Side-chain changes in a minibinder against an Acinetobacter CI repressor-like protein

The target was a bacteriophage CI repressor-like protein from Acinetobacter, possibly a single domain of it, with this sequence: MYTRFTQITQAIYGRSWQAQLADYLMISRKTVSSWVDRRTFPNWAFEELKPLVARNVEEVKFAQDALTMSSDDFNHELAILNGETHHYDCDKYNIDDVKRFIKNQKWTVLQEAKTMLRNGGSSTDIKQWISNMFLSENDIADHLERNSTAEDDICDIQNMRGDACSDAISDFEIIFDKLNDNK

The binder was a 94-residue minibinder, which began with this sequence: SLEPITALRRDFYIQETNAGIALSEMLLANAGEYKLSEATIAELEQLKADLEEIKAKMEASNDLDELKALWEEFKVVNSKVIKINYRTKKAMRQ

The site on the target was mostly helical and rich in acidic residues. E145, E151 and D152 lay toward one end, C155, G162, D163, S166 and I169 along the middle, and E173 and D177 at the other end. The binder met this surface with its first and third helices. Below, every residue numbered above 100 belongs to the target, and the rest belong to the binder.

All structures and outcomes were computed rather than measured, with each effect judged by comparing predicted interfaces. Each candidate was made from the best design up to that point, called the working design, and compared with it.

The first candidate, R87M, was flagged for a possible loss of predicted affinity. In the binder's third helix, R87 had rested against target E151 and formed a salt bridge with it. Methionine is long and flexible but uncharged, and the variant could not be placed on the target with confidence. Loss of the charge pair was the likely cause, and R87 was kept.

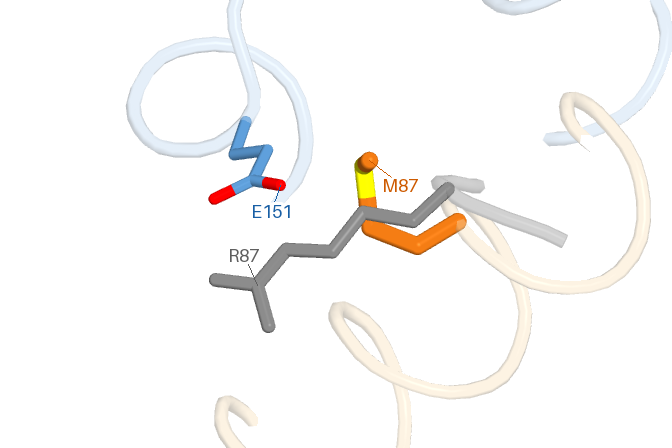
R87M beside target E151, with the old side chain in gray, the new one in orange and target residues in blue. Here and below, any dashes link polar atoms that lie close in one sampled model; only those that persist from model to model count as bonds in the text.

In the computational screen, Q15L with I82T was predicted to weaken binding. Q15, in the first helix, had only grazed target S131 and N132, whereas I82, in the third, had packed against Q158. No reliable complex emerged. The smaller, more polar threonine may have filled the space poorly, but neither change was tested alone. Both were dropped.

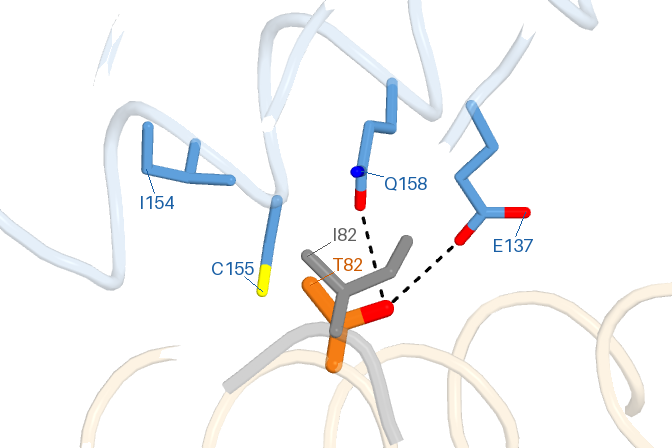
I82T among target E137, I154, C155 and Q158.

With L8Q in place, the target was predicted to be engaged about as well as by the working design. Glutamine lay against target K127 and I169 just as leucine had, which suggested that this first-helix position did not require a hydrophobic side chain. The change was not adopted.

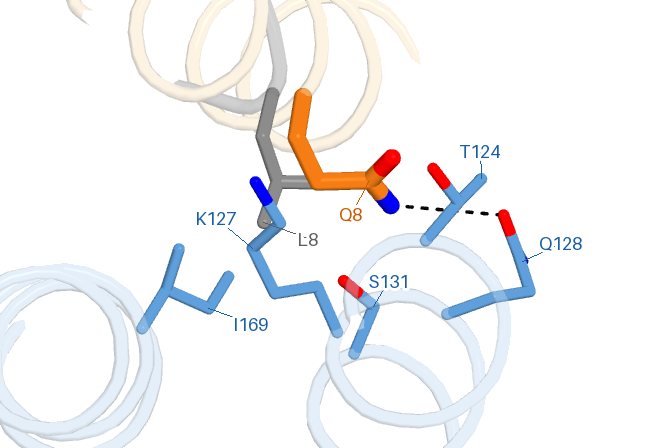
L8Q near target K127, S131 and I169.

The variant carrying I5R and L8S seemed, in the prediction, to bind more strongly than the working design. At position 5 in the first helix, arginine preserved the packing against target E173 and added a salt bridge to D177. S8 gave up leucine's contact with I169 but lay against K127 and E173 and hydrogen-bonded to both. Nearby, binder R9 gained a hydrogen bond to S166. Polar side chains plausibly suited this charged end of the site, although the credit could not be divided between them. Both changes entered the working design.

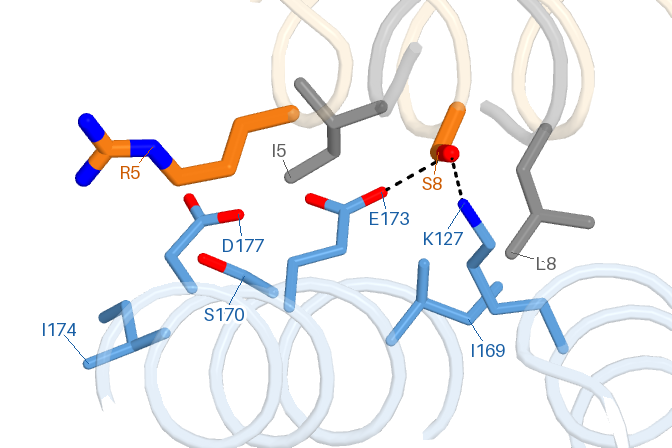
I5R and L8S with target K127, I169, E173 and D177.

The pair F12L and Y86T was flagged for a possible large loss of predicted affinity. F12, in the first helix, had covered target S131, C165, S166 and I169. Y86, in the third, had lain against E151 and I154 and hydrogen-bonded to the backbone of T149. Without the two rings, the binder had no dependable placement. Shrinking a side chain on each helix probably removed too much packing at once, though this candidate could not show which mattered more. Neither change was kept.

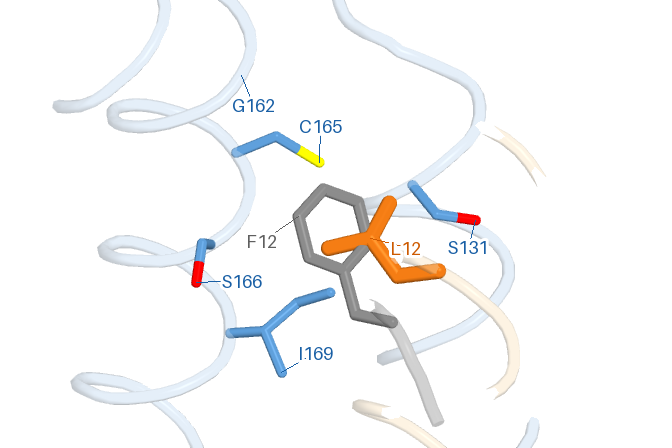
F12L among target S131, C165, S166 and I169.

In the screen, S79N was predicted to leave binding essentially unchanged. Serine and asparagine both touched target C155 from the third helix, so the larger polar group apparently fitted without finding a new partner. The working design retained S79.

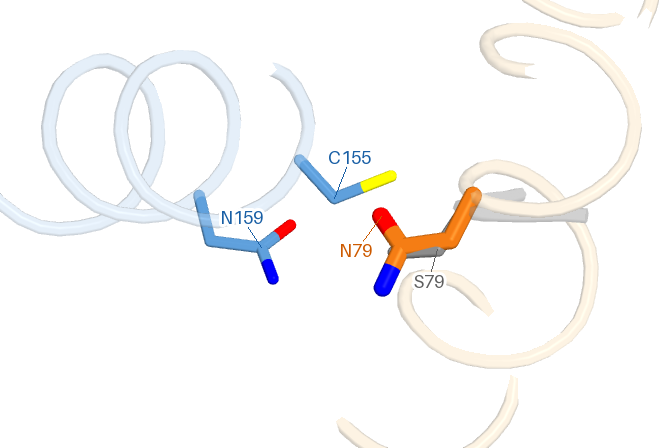
S79N beside target C155 and N159.

With R93I in place, the modelled binder engaged the target about as well as the working design did. R93, at the end of the third helix, had packed against target E145 and formed a salt bridge with it. Isoleucine made no lasting contact, but binder K89 came to rest against E145. That may have compensated, or a bridge at the rim may have been worth little. R93 stayed.

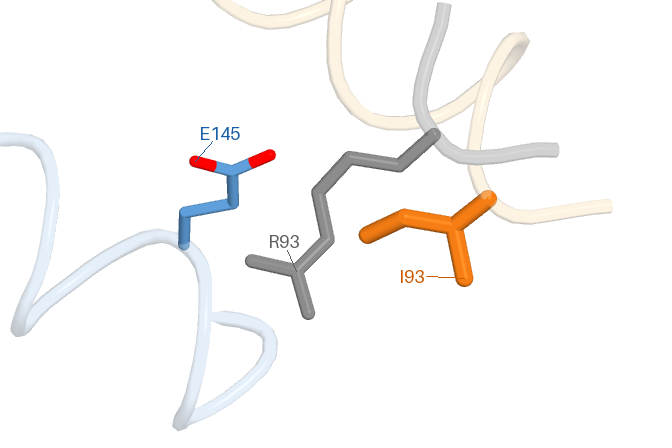
R93I beside target E145.

The variant with E16K and K83N appeared, by computation, to bind far less strongly than the working design. E16, in the first helix, had formed a salt bridge with target R161. K83, in the third, had formed another with D152 while touching E151 and C155. The changes removed both charge pairs and would have set a lysine near the positive R161, which could explain why no convincing complex was found. Their separate effects were unresolved, and both were discarded.

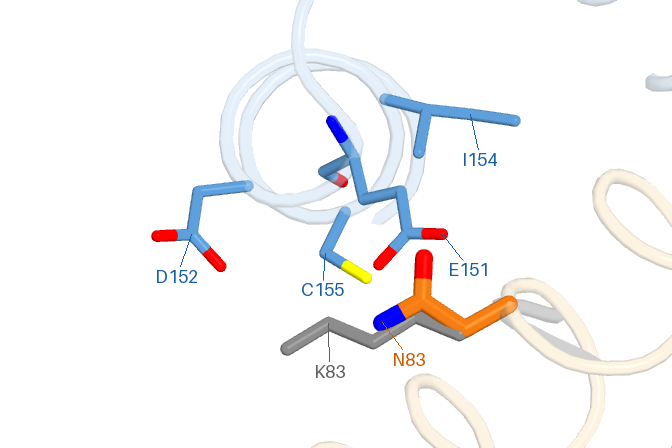
K83N, with the variant laid onto the working design's pose, near target E151, D152, I154 and C155.

K83Q alone was flagged for a possible drop in predicted affinity. Glutamine still touched target C155, but the packing against E151 and the salt bridge to D152 disappeared, as did the distant hydrogen bond from binder R9 to S166. Since a fairly long neutral side chain did not stand in for lysine, the positive charge probably mattered beside these two acids. K83 was retained.

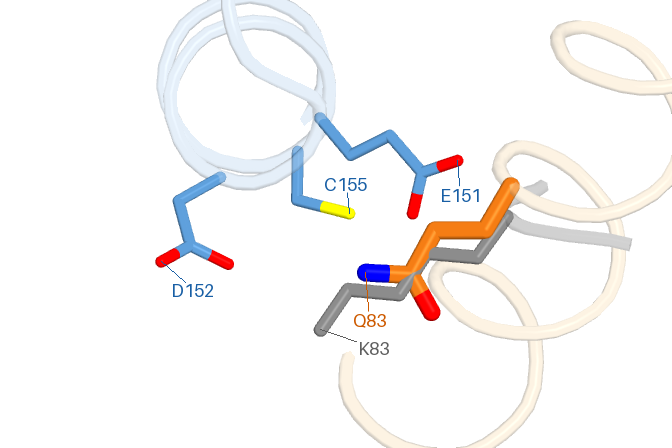
K83Q with target E151, D152 and C155.

In the screen, P4R was predicted to strengthen binding greatly. Near the start of the first helix, proline had scarcely reached target K127 and E173. Arginine lay against E173 and F176 and formed salt bridges with E173 and D177. A long cation suited this acidic patch, but replacing proline also restored a backbone NH and may have let the helix settle differently. Either could have contributed, and P4R was carried forward.

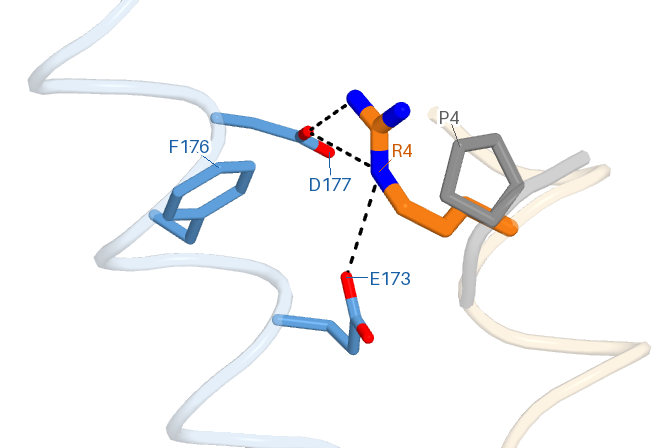
P4R beside target E173, F176 and D177.

With R9L in place, the target was predicted to be engaged better than by the working design. R9 had hydrogen-bonded to target S166 and S170. Leucine instead packed against both serines and I169, and binder R5 gained a contact with S170. A compact nonpolar group next to binder F12 probably fitted this uncharged stretch better than arginine, which is costly to strip of water. R9L joined the working design.

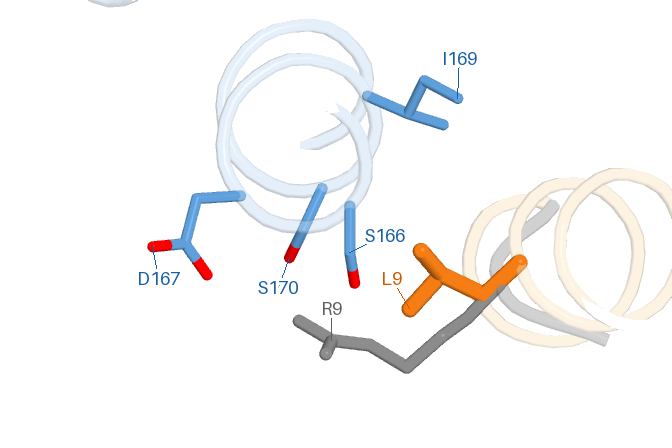
R9L among target S166, D167, I169 and S170.

The modelled Y86L variant seemed to bind about as strongly as the working design. Leucine held on to target I154 but lost tyrosine's contacts with E145 and E151 and its hydrogen bond to the T149 backbone. Hydrophobic contact with I154 was perhaps sufficient. If so, the earlier loss with F12L and Y86T arose from position 12, from the smaller and more polar threonine, or from both. Y86 remained.

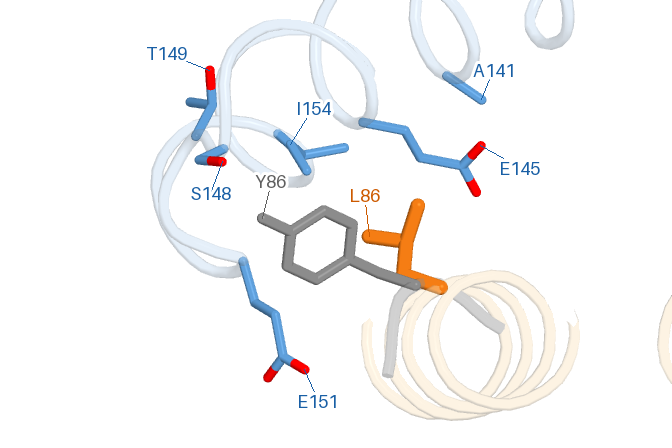
Y86L near target E145, T149, E151 and I154.

R4K with K90L was flagged as possibly making no difference to predicted affinity. K4 only brushed target E173 and D177, without arginine's salt bridges or its packing against F176. In the third helix, K90 had been marginally in touch with E145 and L90 found no steady partner, while binder R93 gained a hydrogen bond to the E145 backbone. The R4 bridges thus looked dispensable, although compensation could not be excluded. Neither change was adopted.

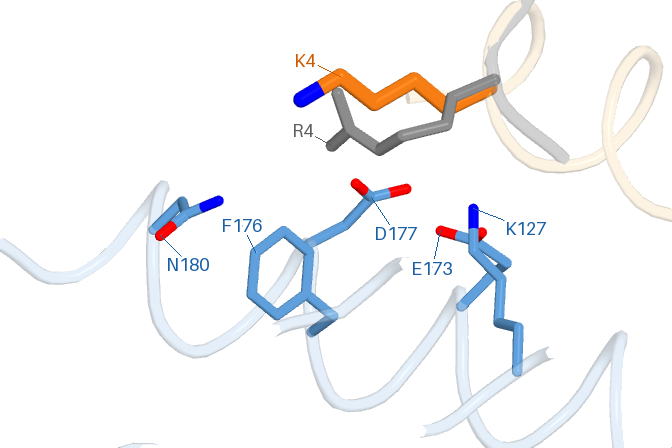
R4K near target E173, F176 and D177.

In the screen, R4H was predicted to leave binding about the same. Histidine also made only glancing contact with target E173 and D177, and binder L9 lost its contact with S170. Here no second change could have masked a loss. The large gain from P4R therefore may have owed more to removing proline than to arginine's particular contacts. R4 was kept.

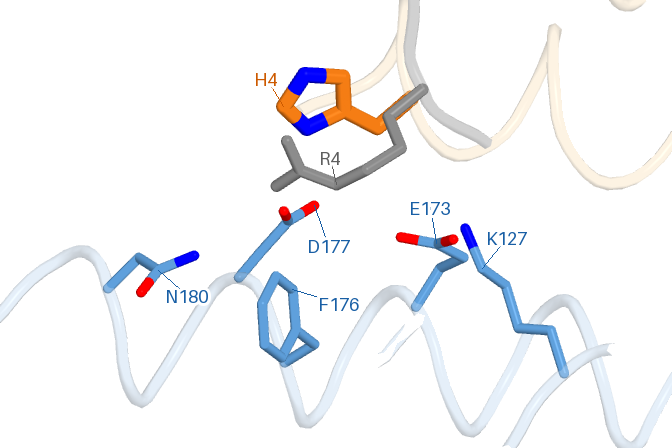
R4H near target E173, F176 and D177.

With A69E in place, the target was expected to be held about as well as by the working design. Neither alanine nor glutamate made a consistent target contact from this third-helix position, so the added charge was presumably too remote to matter. A69 stayed.

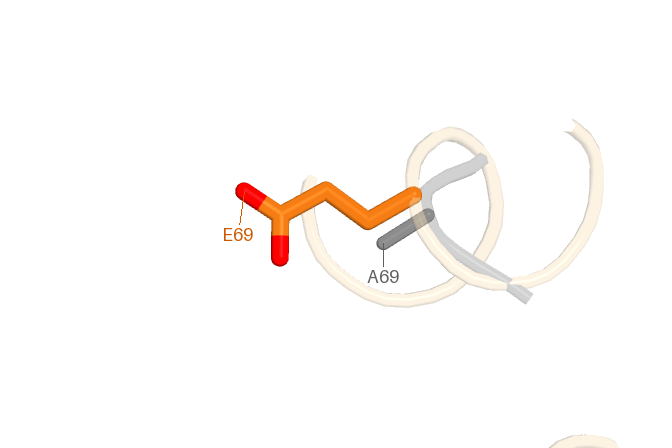
A69E, with no target residue close enough to be drawn.

The R5K variant seemed, in the prediction, to bind about as strongly as the working design. By this stage R5 lay against target S170, E173 and I174 and no longer bridged to D177. Lysine preserved the contacts with S170 and E173, which suggested that either long, basic side chain could serve. R5 was retained.

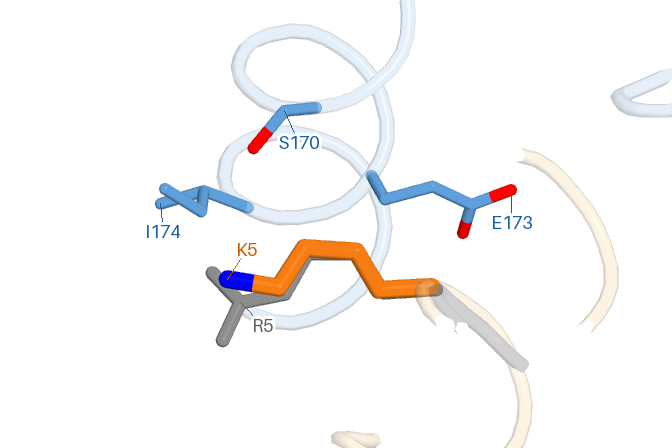
R5K beside target S170, E173 and I174.

W71Y was flagged as possibly neutral for predicted affinity. W71, in the third helix, had covered target G162 and hydrogen-bonded to D163. Tyrosine hardly reached either, and binder K75 lost its packing against D163. The contacts did not explain why these losses cost so little. The change was not taken up.

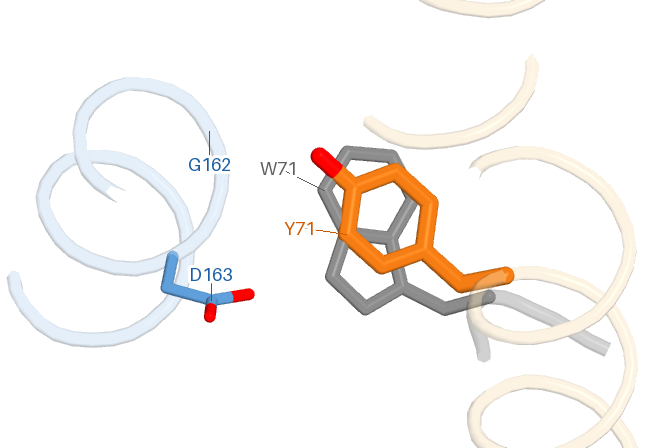
W71Y beside target G162 and D163.

The best design overall carried P4R, I5R, L8S and R9L. It had a confidently modelled interface and was predicted to bind far better than the starting design. Its sequence was: SLERRTASLRDFYIQETNAGIALSEMLLANAGEYKLSEATIAELEQLKADLEEIKAKMEASNDLDELKALWEEFKVVNSKVIKINYRTKKAMRQ

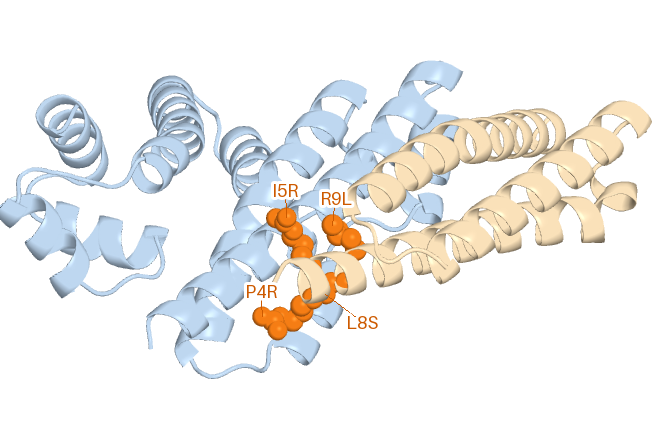
The whole final complex, with the target in pale blue, the binder in pale orange and the side chains that differ from the start as orange spheres.

Taken together, the predictions favored a first helix whose chemistry followed the surface beneath it. Near target E173 and D177, they favored arginine, lysine or histidine over proline at binder position 4, and a long basic residue at 5 together with serine at 8. Over target S166 and I169, they favored leucine rather than arginine at 9. F12 and the E16 bridge to R161 were best left intact, although each was changed only as part of a pair.

On the third helix, the clearest preference was for positive charge at binder positions 83 and 87, facing target D152 and E151. Position 86 accepted tyrosine or leucine against I154, and isoleucine at 82 appeared worth keeping, again on the evidence of a paired change. Positions 69, 71, 79, 90 and 93 tolerated the replacements tried. The predictions thus favored nonpolar packing over the middle of the site and basic side chains toward its acidic ends, while avoiding proline at 4, neutral residues at 83 or 87, and smaller side chains at 12 and 86 together.